A minibinder against bacterial acylphosphatase

A lone tryptophan is the only aromatic residue in this site on bacterial acylphosphatase, an enzyme that hydrolyses acyl phosphates. It sits on a helix beside loops rich in glycine and alanine, with several arginines and a glutamate nearby.

Target sequence: MKHQPGGPSSRQIRVTGRVQGVAFRAWTRGQARKLGLAGWVRNDADGSVTALLHGEAAAVENMINACWTGPGAAEVRDVQATPATPPEWDDFRILR

Starting binder: SNMTPEEKYEMYLKKFKKIATDFREFLKILEKGEEVPDLINALTISLVRMEALIKAMAKLKPADVEKLRKERKKLKRQFKKIKEKIAQ

Computed backbone of the complex, before any changes:
């Protein structure tokens, strides 16, 4: 019998709250790299942080759960996650 | 909400410790010379927030507040040293 972790998963998340100016993007990249995830993170003009997370399904879920806390200076109100298209690259980047 | 003073203190302390842990991690990133947006600003804001948390905790239960002030001061010194290196 074959036991596999969940296949690859791609999720886009939108994080709201006091989440900009608190190194949320740096924190996200660090956590995502530890989890072996590809994707990106950016600040949006409305004050939210958006990220694309791609990799092992369990690792993606772990990252989403971690975003509810974020870096220590953050005050996260909500994390919305939706299915998304995988990134065109294999590392994790901060977009401007 | 109906938090007791002890529950408030523990909440503030937990937040203080989380900020300090992340602060140390961000210092390592900065020390390695990685160009990461907002790190200097985030560390600056973090020091302000740690001071505010210390003030709030001192009003509730001052028992360990001086230890927290010493920890913040140490982190501030480490940050200053790294900022000076980057300015080179």
């Amino acid at each position: 019998m074959k036991h596999q972790p969940g296949g690859p998963s791609s999720r886009q998340i939108r994080v709201t709250g006091r989440v900009q100016g608190v190194a949320f993007r740096a924190w996200t990249r660090g956590q995502a790299r530890k989890l072996g995830l590809a994707g990106w993170v950016r600040n949006d003009a409305d004050g939210s942080v958006t990220a694309l997370l791609h990799g092992e399904a369990a690792a993606v879920e772990n990252m989403i759960n971690a975003c509810w806390t974020g870096p220590g200076a953050a005050e996260v109100r909500d994390v919305q996650a939706t299915p998304a298209t995988p990134p065109e690259w294999d590392d994790f980047r901060i977009l401007r | 909400s109906n938090m007791t003073p002890e529950e408030k203190y523990e909440m503030y302390l937990k937040k203080f410790k989380k900020i300090a842990t992340d602060f140390r991690e961000f210092l390592k990133i900065l020390e390695k010379g990685e160009e990461v947006p907002d790190l200097i600003n985030a560390l600056t804001i973090s020091l302000v927030r740690m001071e505010a948390l210390i003030k709030a905790m001192a009003k509730l239960k001052p028992a360990d507040v001086e230890k927290l002030r010493k920890e913040r001061k140490k982190l501030k010194r480490q940050f200053k040293k790294i900022k000076e290196k980057i300015a080179q």

However plausible they look, the structures and binding effects described here are all computed, and none has been measured.

In the starting model, the binder's first helix lays K18, I19 and D22 along the target's G70 to G72 loop and sets F26 against target A23 and W27. In the connecting loop, binder E34 and D38 pair with target R29 and R25. From the second helix, A42 rests on target V22 and A23, and R49 reaches target R18 and A73. Each candidate carries substitutions in the parent sequence, meaning the best binder so far.

According to the prediction, K18Y+A42Q makes the binder far worse at holding the target. In the parent, K18 hydrogen-bonds to the backbone of target G70 and leans on G72, while binder A42 lies against target V22 and A23. The candidate cannot be placed reliably on the target, and the effects of the two substitutions cannot be separated here.

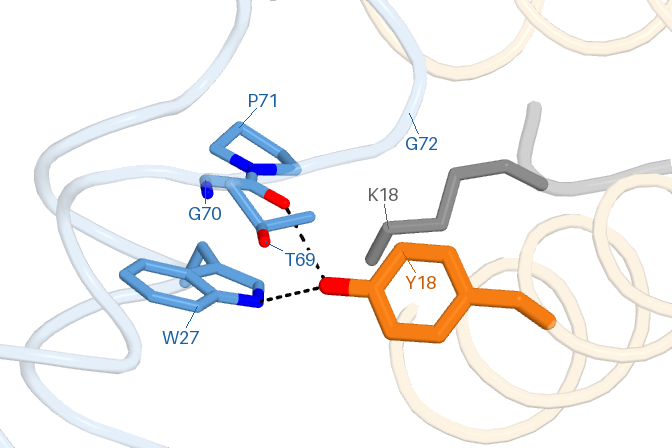
K18Y near target W27 and T69 to G72, with the old side chain gray, the new one orange and target residues blue. Here and below, any dashes link polar atoms that lie close in one sampled model; the text counts only contacts that most of the models share.

With the parent sequence as the baseline, L39W+A42I sharply lowers predicted affinity. Both positions are on the second helix, where L39 only grazes target A23 and A26. No dependable complex emerges. Added bulk may hold the helix off the target, though either substitution could be responsible.

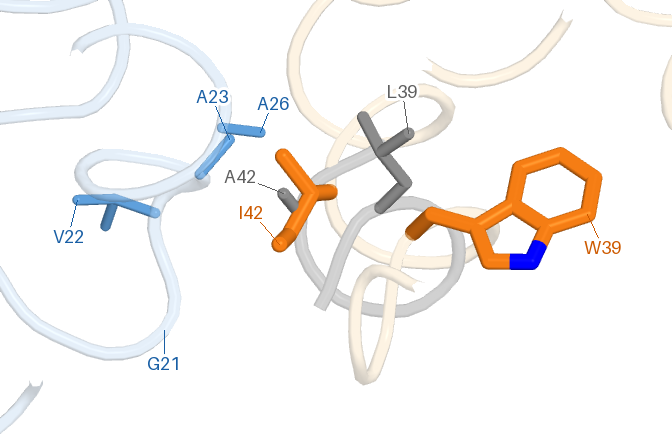
L39W+A42I beside target G21, V22, A23 and A26.

With E35D, the binder is expected to bind about as tightly. Neither acid at this loop position makes a lasting contact, and the charge is unchanged. Elsewhere, contacts reshuffle without net benefit, with binder R49 replacing K15 as the partner of target E75, for example. The parent stays.

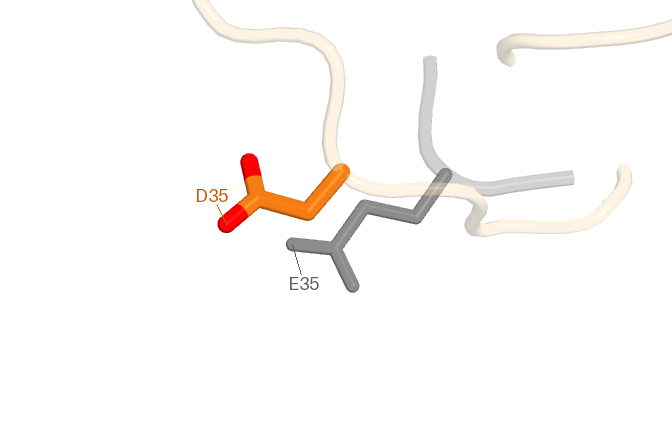
E35D, with no target residue near enough to draw.

The binder is next changed by A42L, and severe impairment of binding is predicted. Alanine's methyl group fits against target V22 and A23, whereas leucine leaves no convincing bound arrangement. Since this substitution comes alone, I infer that there is too little room for a larger side chain, even a hydrophobic one.

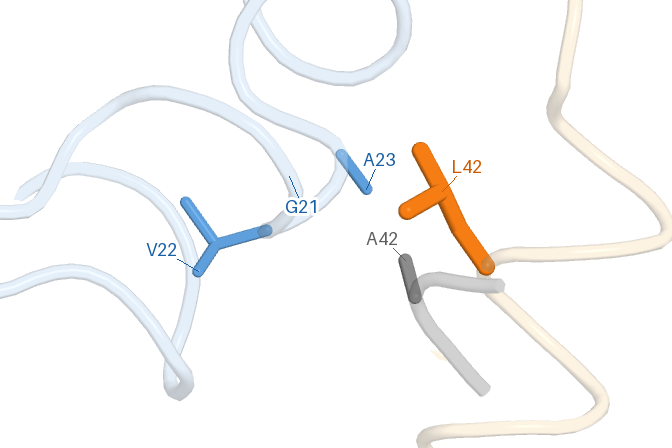
A42L beside target G21, V22 and A23.

The D38T candidate is predicted to associate less readily than the parent. Aspartate in this loop forms a salt bridge with target R25, which neutral, branched threonine cannot do, and the binder's placement becomes uncertain. The cause could be the lost charge or an altered loop shape.

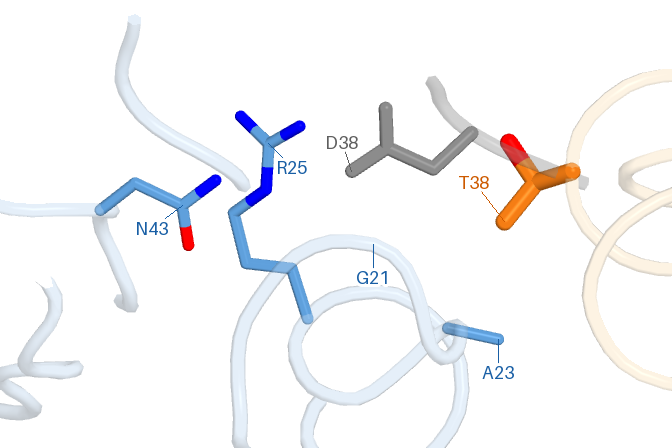
D38T near target G21, A23, R25 and N43.

By the prediction, N41D leaves the binder no better or worse at holding the target. Asparagine on the second helix merely brushes target G21, and aspartate has no persistent partner, so there seems little to lose. The starting sequence remains the parent.

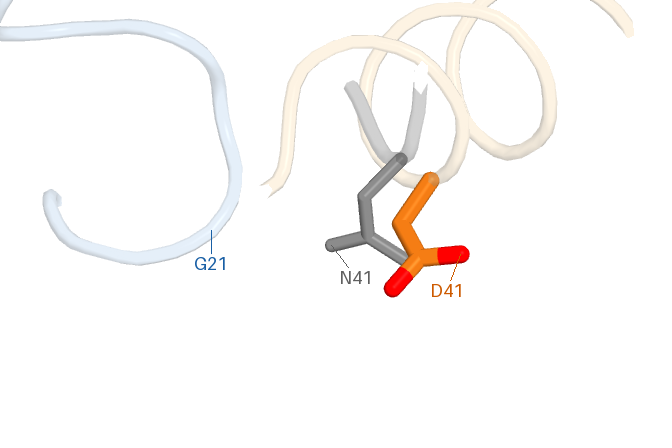
N41D beside target G21.

Relative to the parent, I29L raises predicted affinity. Isoleucine on the first helix has no stable contact, while leucine just reaches target A26, and binder P37 loses its packing against target I94. These small changes do not explain the gain. I29L is carried forward.

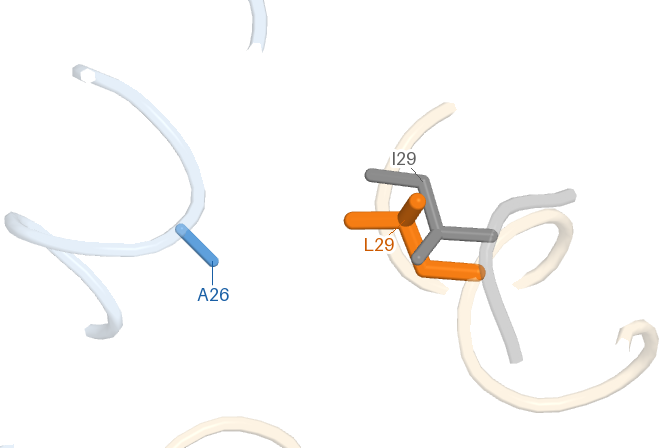
I29L beside target A26.

With A42Q alone, the binder is expected to bind far less tightly. The close fit of alanine against target V22 and A23 gives way to a complex that cannot be modelled with confidence. Glutamine therefore does harm without K18Y, and its failure alongside that of leucine points to size more than polarity.

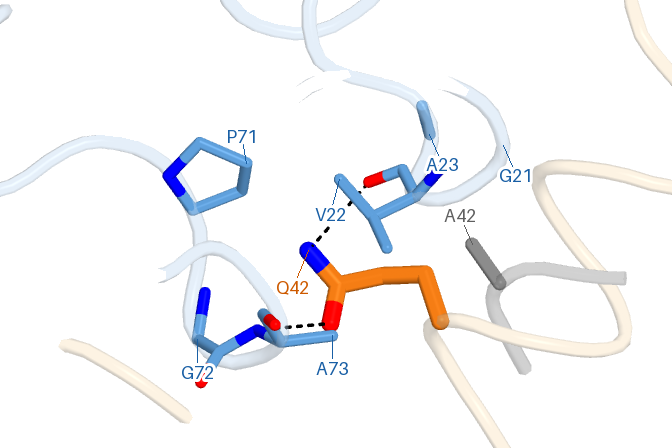
A42Q among target G21 to A23 and P71 to A73.

Changing the binder by I45Y brings a predicted enhancement of binding. Isoleucine on the second helix only skims target G21, V22 and A73. Tyrosine packs against target R18, V22 and A73 and hydrogen-bonds to R18, probably because its ring spans the gap and carries a hydroxyl out to the arginine. Among other shifts, binder F26 gains target A26 and gives up P71. I45Y joins the parent sequence.

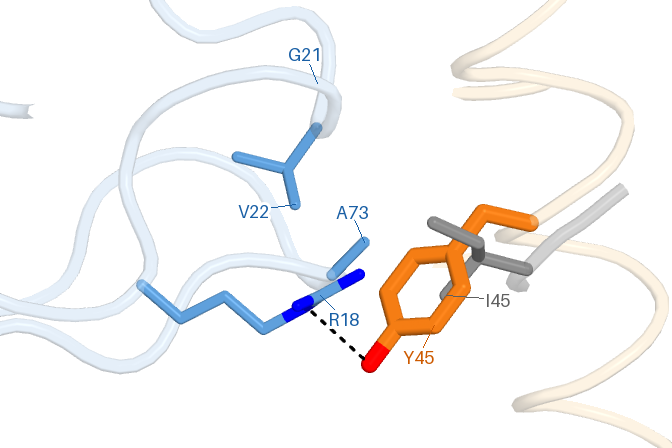
I45Y with target R18, G21, V22 and A73.

The R49N candidate is computed to associate far less readily. In the current parent, R49 forms a salt bridge with target E75 and a hydrogen bond to the backbone of A73. Asparagine keeps only a glancing contact with that alanine, which suggests that the position needs reach, positive charge or both.

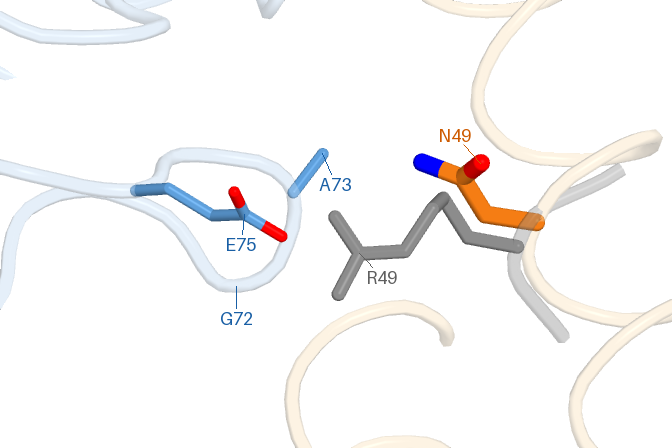
R49N near target G72, A73 and E75.

According to the prediction, D22E makes the binder better at holding the target. Both acids sit against target P71 and hydrogen-bond to the backbone of G72. The extra methylene may let the first helix make that bond more comfortably, but the contacts give no clear reason. Some are even lost, including the salt bridge from binder D38 to target R25, which appears dispensable here. D22E is kept.

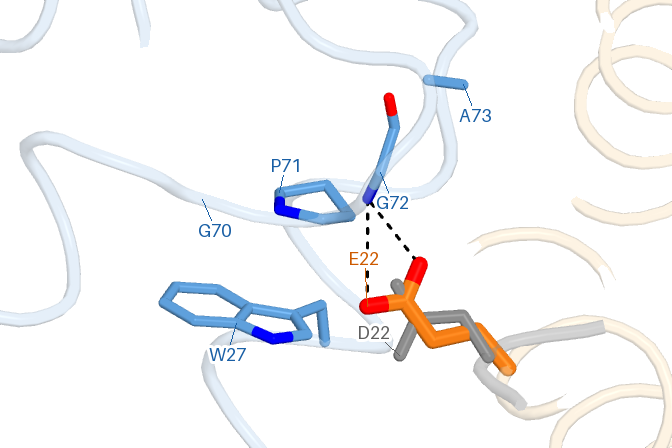
D22E with target W27 and G70 to A73.

Against this parent, the reversion Y45I greatly lowers computed affinity. Isoleucine retains packing with target A73 but loses V22 and both the packing and the hydrogen bond with R18. New polar contacts from binder D38, N41 and R49 do not compensate. The tyrosine stays, now supported by comparisons in both directions.

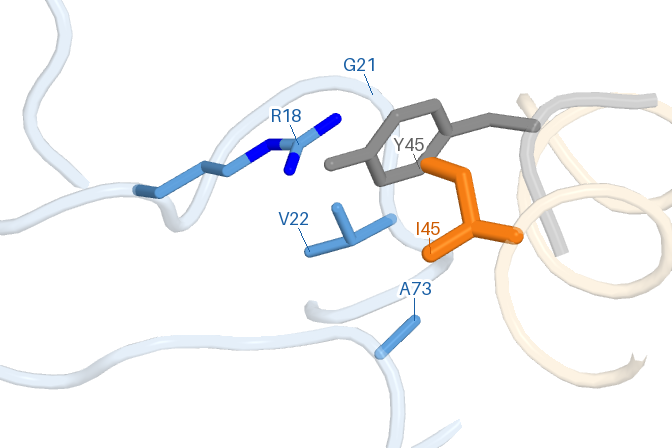
Y45I with target R18, G21, V22 and A73.

With K32A+L43M, the binder is expected to bind about as tightly as before. Position 32 on the first helix and position 43 on the second make no sustained contact with the target in either form, which fits the neutral result. Neither substitution is retained.

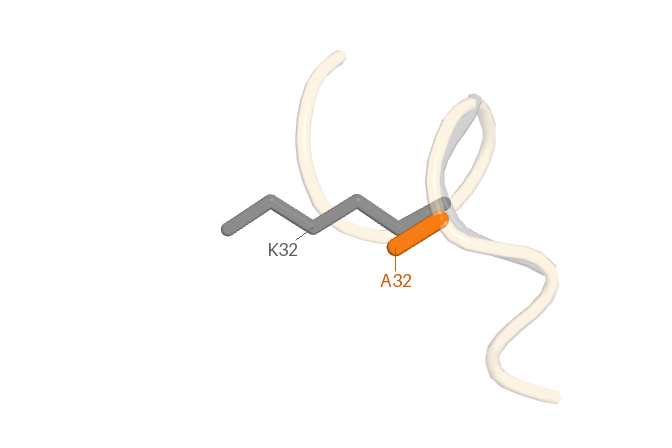
K32A, with no target residue within drawing distance.

The binder is changed by L29I+S46V, and the predicted result is stronger binding. Position 29 grazes target A26 and R29 with either side chain. On the second helix, S46 lightly touches target A73, and valine brushes V22 as well. Binder A42 gains packing with target G21, while binder V36 and Y45 lose target A26 and A73, respectively. Valine may suit this nonpolar patch better than serine, but neither substitution is isolated in this background. Both are carried forward.

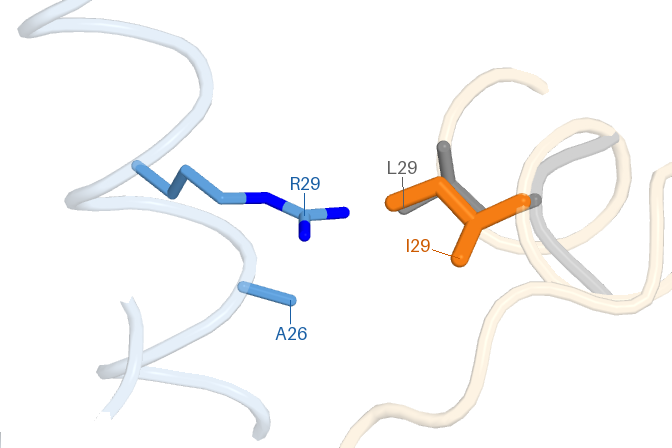
L29I beside target A26 and R29.

The E22M candidate is predicted to associate much less readily than its parent. Glutamate lies against target W27 and P71 and accepts a hydrogen bond from the G72 backbone. Methionine offers similar length without a carboxylate, and yields no trustworthy pose. The likely lesson is that this backbone needs a polar partner.

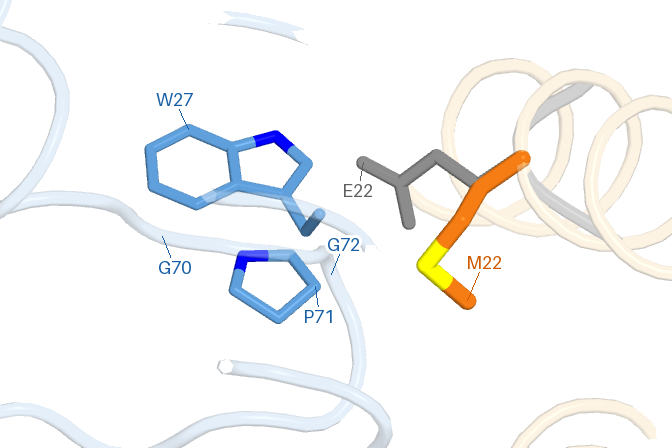
E22M near target W27, G70, P71 and G72.

In the prediction, I29D makes the binder neither better nor worse at holding the target. Aspartate trades light contact with target A26 and R29 for a salt bridge to that arginine, and binder V36 regains target A26. Perhaps the cost of desolvating the charges offsets the pairing. The parent keeps isoleucine.

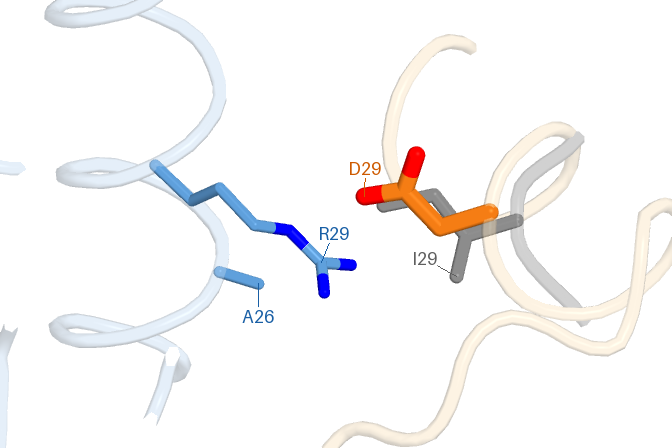
I29D beside target A26 and R29.

Compared with the parent, R49K keeps predicted affinity near baseline. Lysine preserves the salt bridge with target E75 and adds packing against A73. Taken with the asparagine result, this suggests that a long, positive side chain matters more than arginine itself. The parent is unchanged.

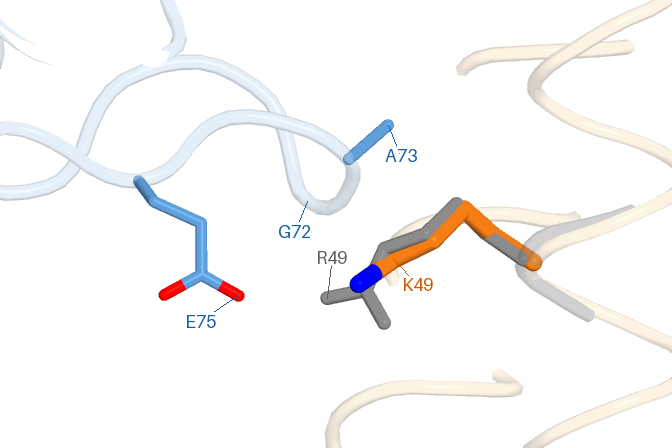
R49K near target G72, A73 and E75.

With F26I, the binder is expected to bind less tightly. Phenylalanine on the first helix covers target A23, A26 and W27, whereas isoleucine reaches only A26. The smaller, branched side chain apparently cannot replace the broad face of the ring, so F26 stays.

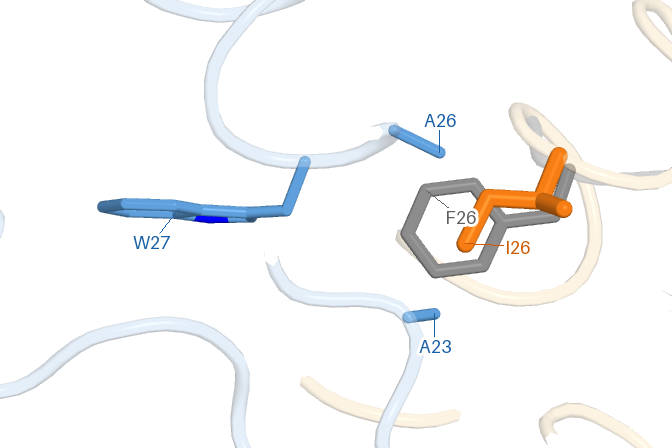
F26I with target A23, A26 and W27.

The best design overall is the L29I+S46V candidate. Because position 29 has returned to isoleucine, it differs from the start by D22E+I45Y+S46V. It is predicted to bind far better than the starting design, and its interface is modelled with confidence.

Final binder: SNMTPEEKYEMYLKKFKKIATEFREFLKILEKGEEVPDLINALTYVLVRMEALIKAMAKLKPADVEKLRKERKKLKRQFKKIKEKIAQ

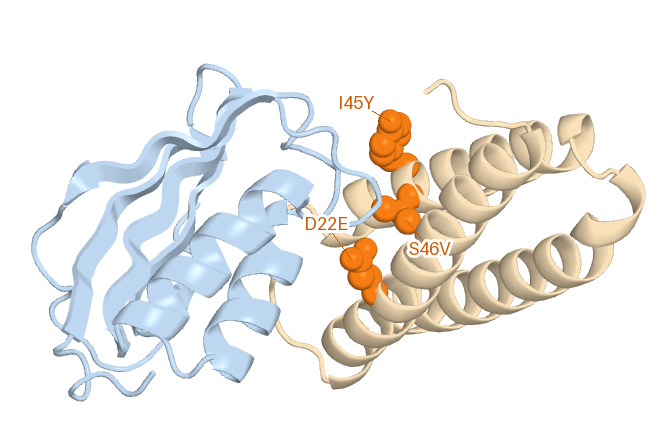
The whole final complex, with the target pale blue, the binder pale orange and the side chains that differ from the start as orange spheres.

For this target, the predictions favor a first helix with an acid at position 22, preferably glutamate, to meet the backbone of target G72, and a phenylalanine at 26 to cover target A23, A26 and W27. On the second helix they favor a small alanine at 42 against target G21 to A23, tyrosine at 45 against target R18 and V22, and arginine or lysine at 49 opposite target E75. Valine at 46 belongs to the best combination, though its own contribution is unresolved. Around these, binder K18 and I19 rest on the target's G72 loop, while binder E34, V36 and P37 engage the region of target R25, R29 and I94.

The predictions argue against enlarging binder position 42, replacing the rings at 26 or 45 with isoleucine, or removing the charge at 22 or 49, and they prefer aspartate to threonine at 38. They also show little return from the substitutions tried at 32, 35, 41 and 43, or from an added salt bridge at 29.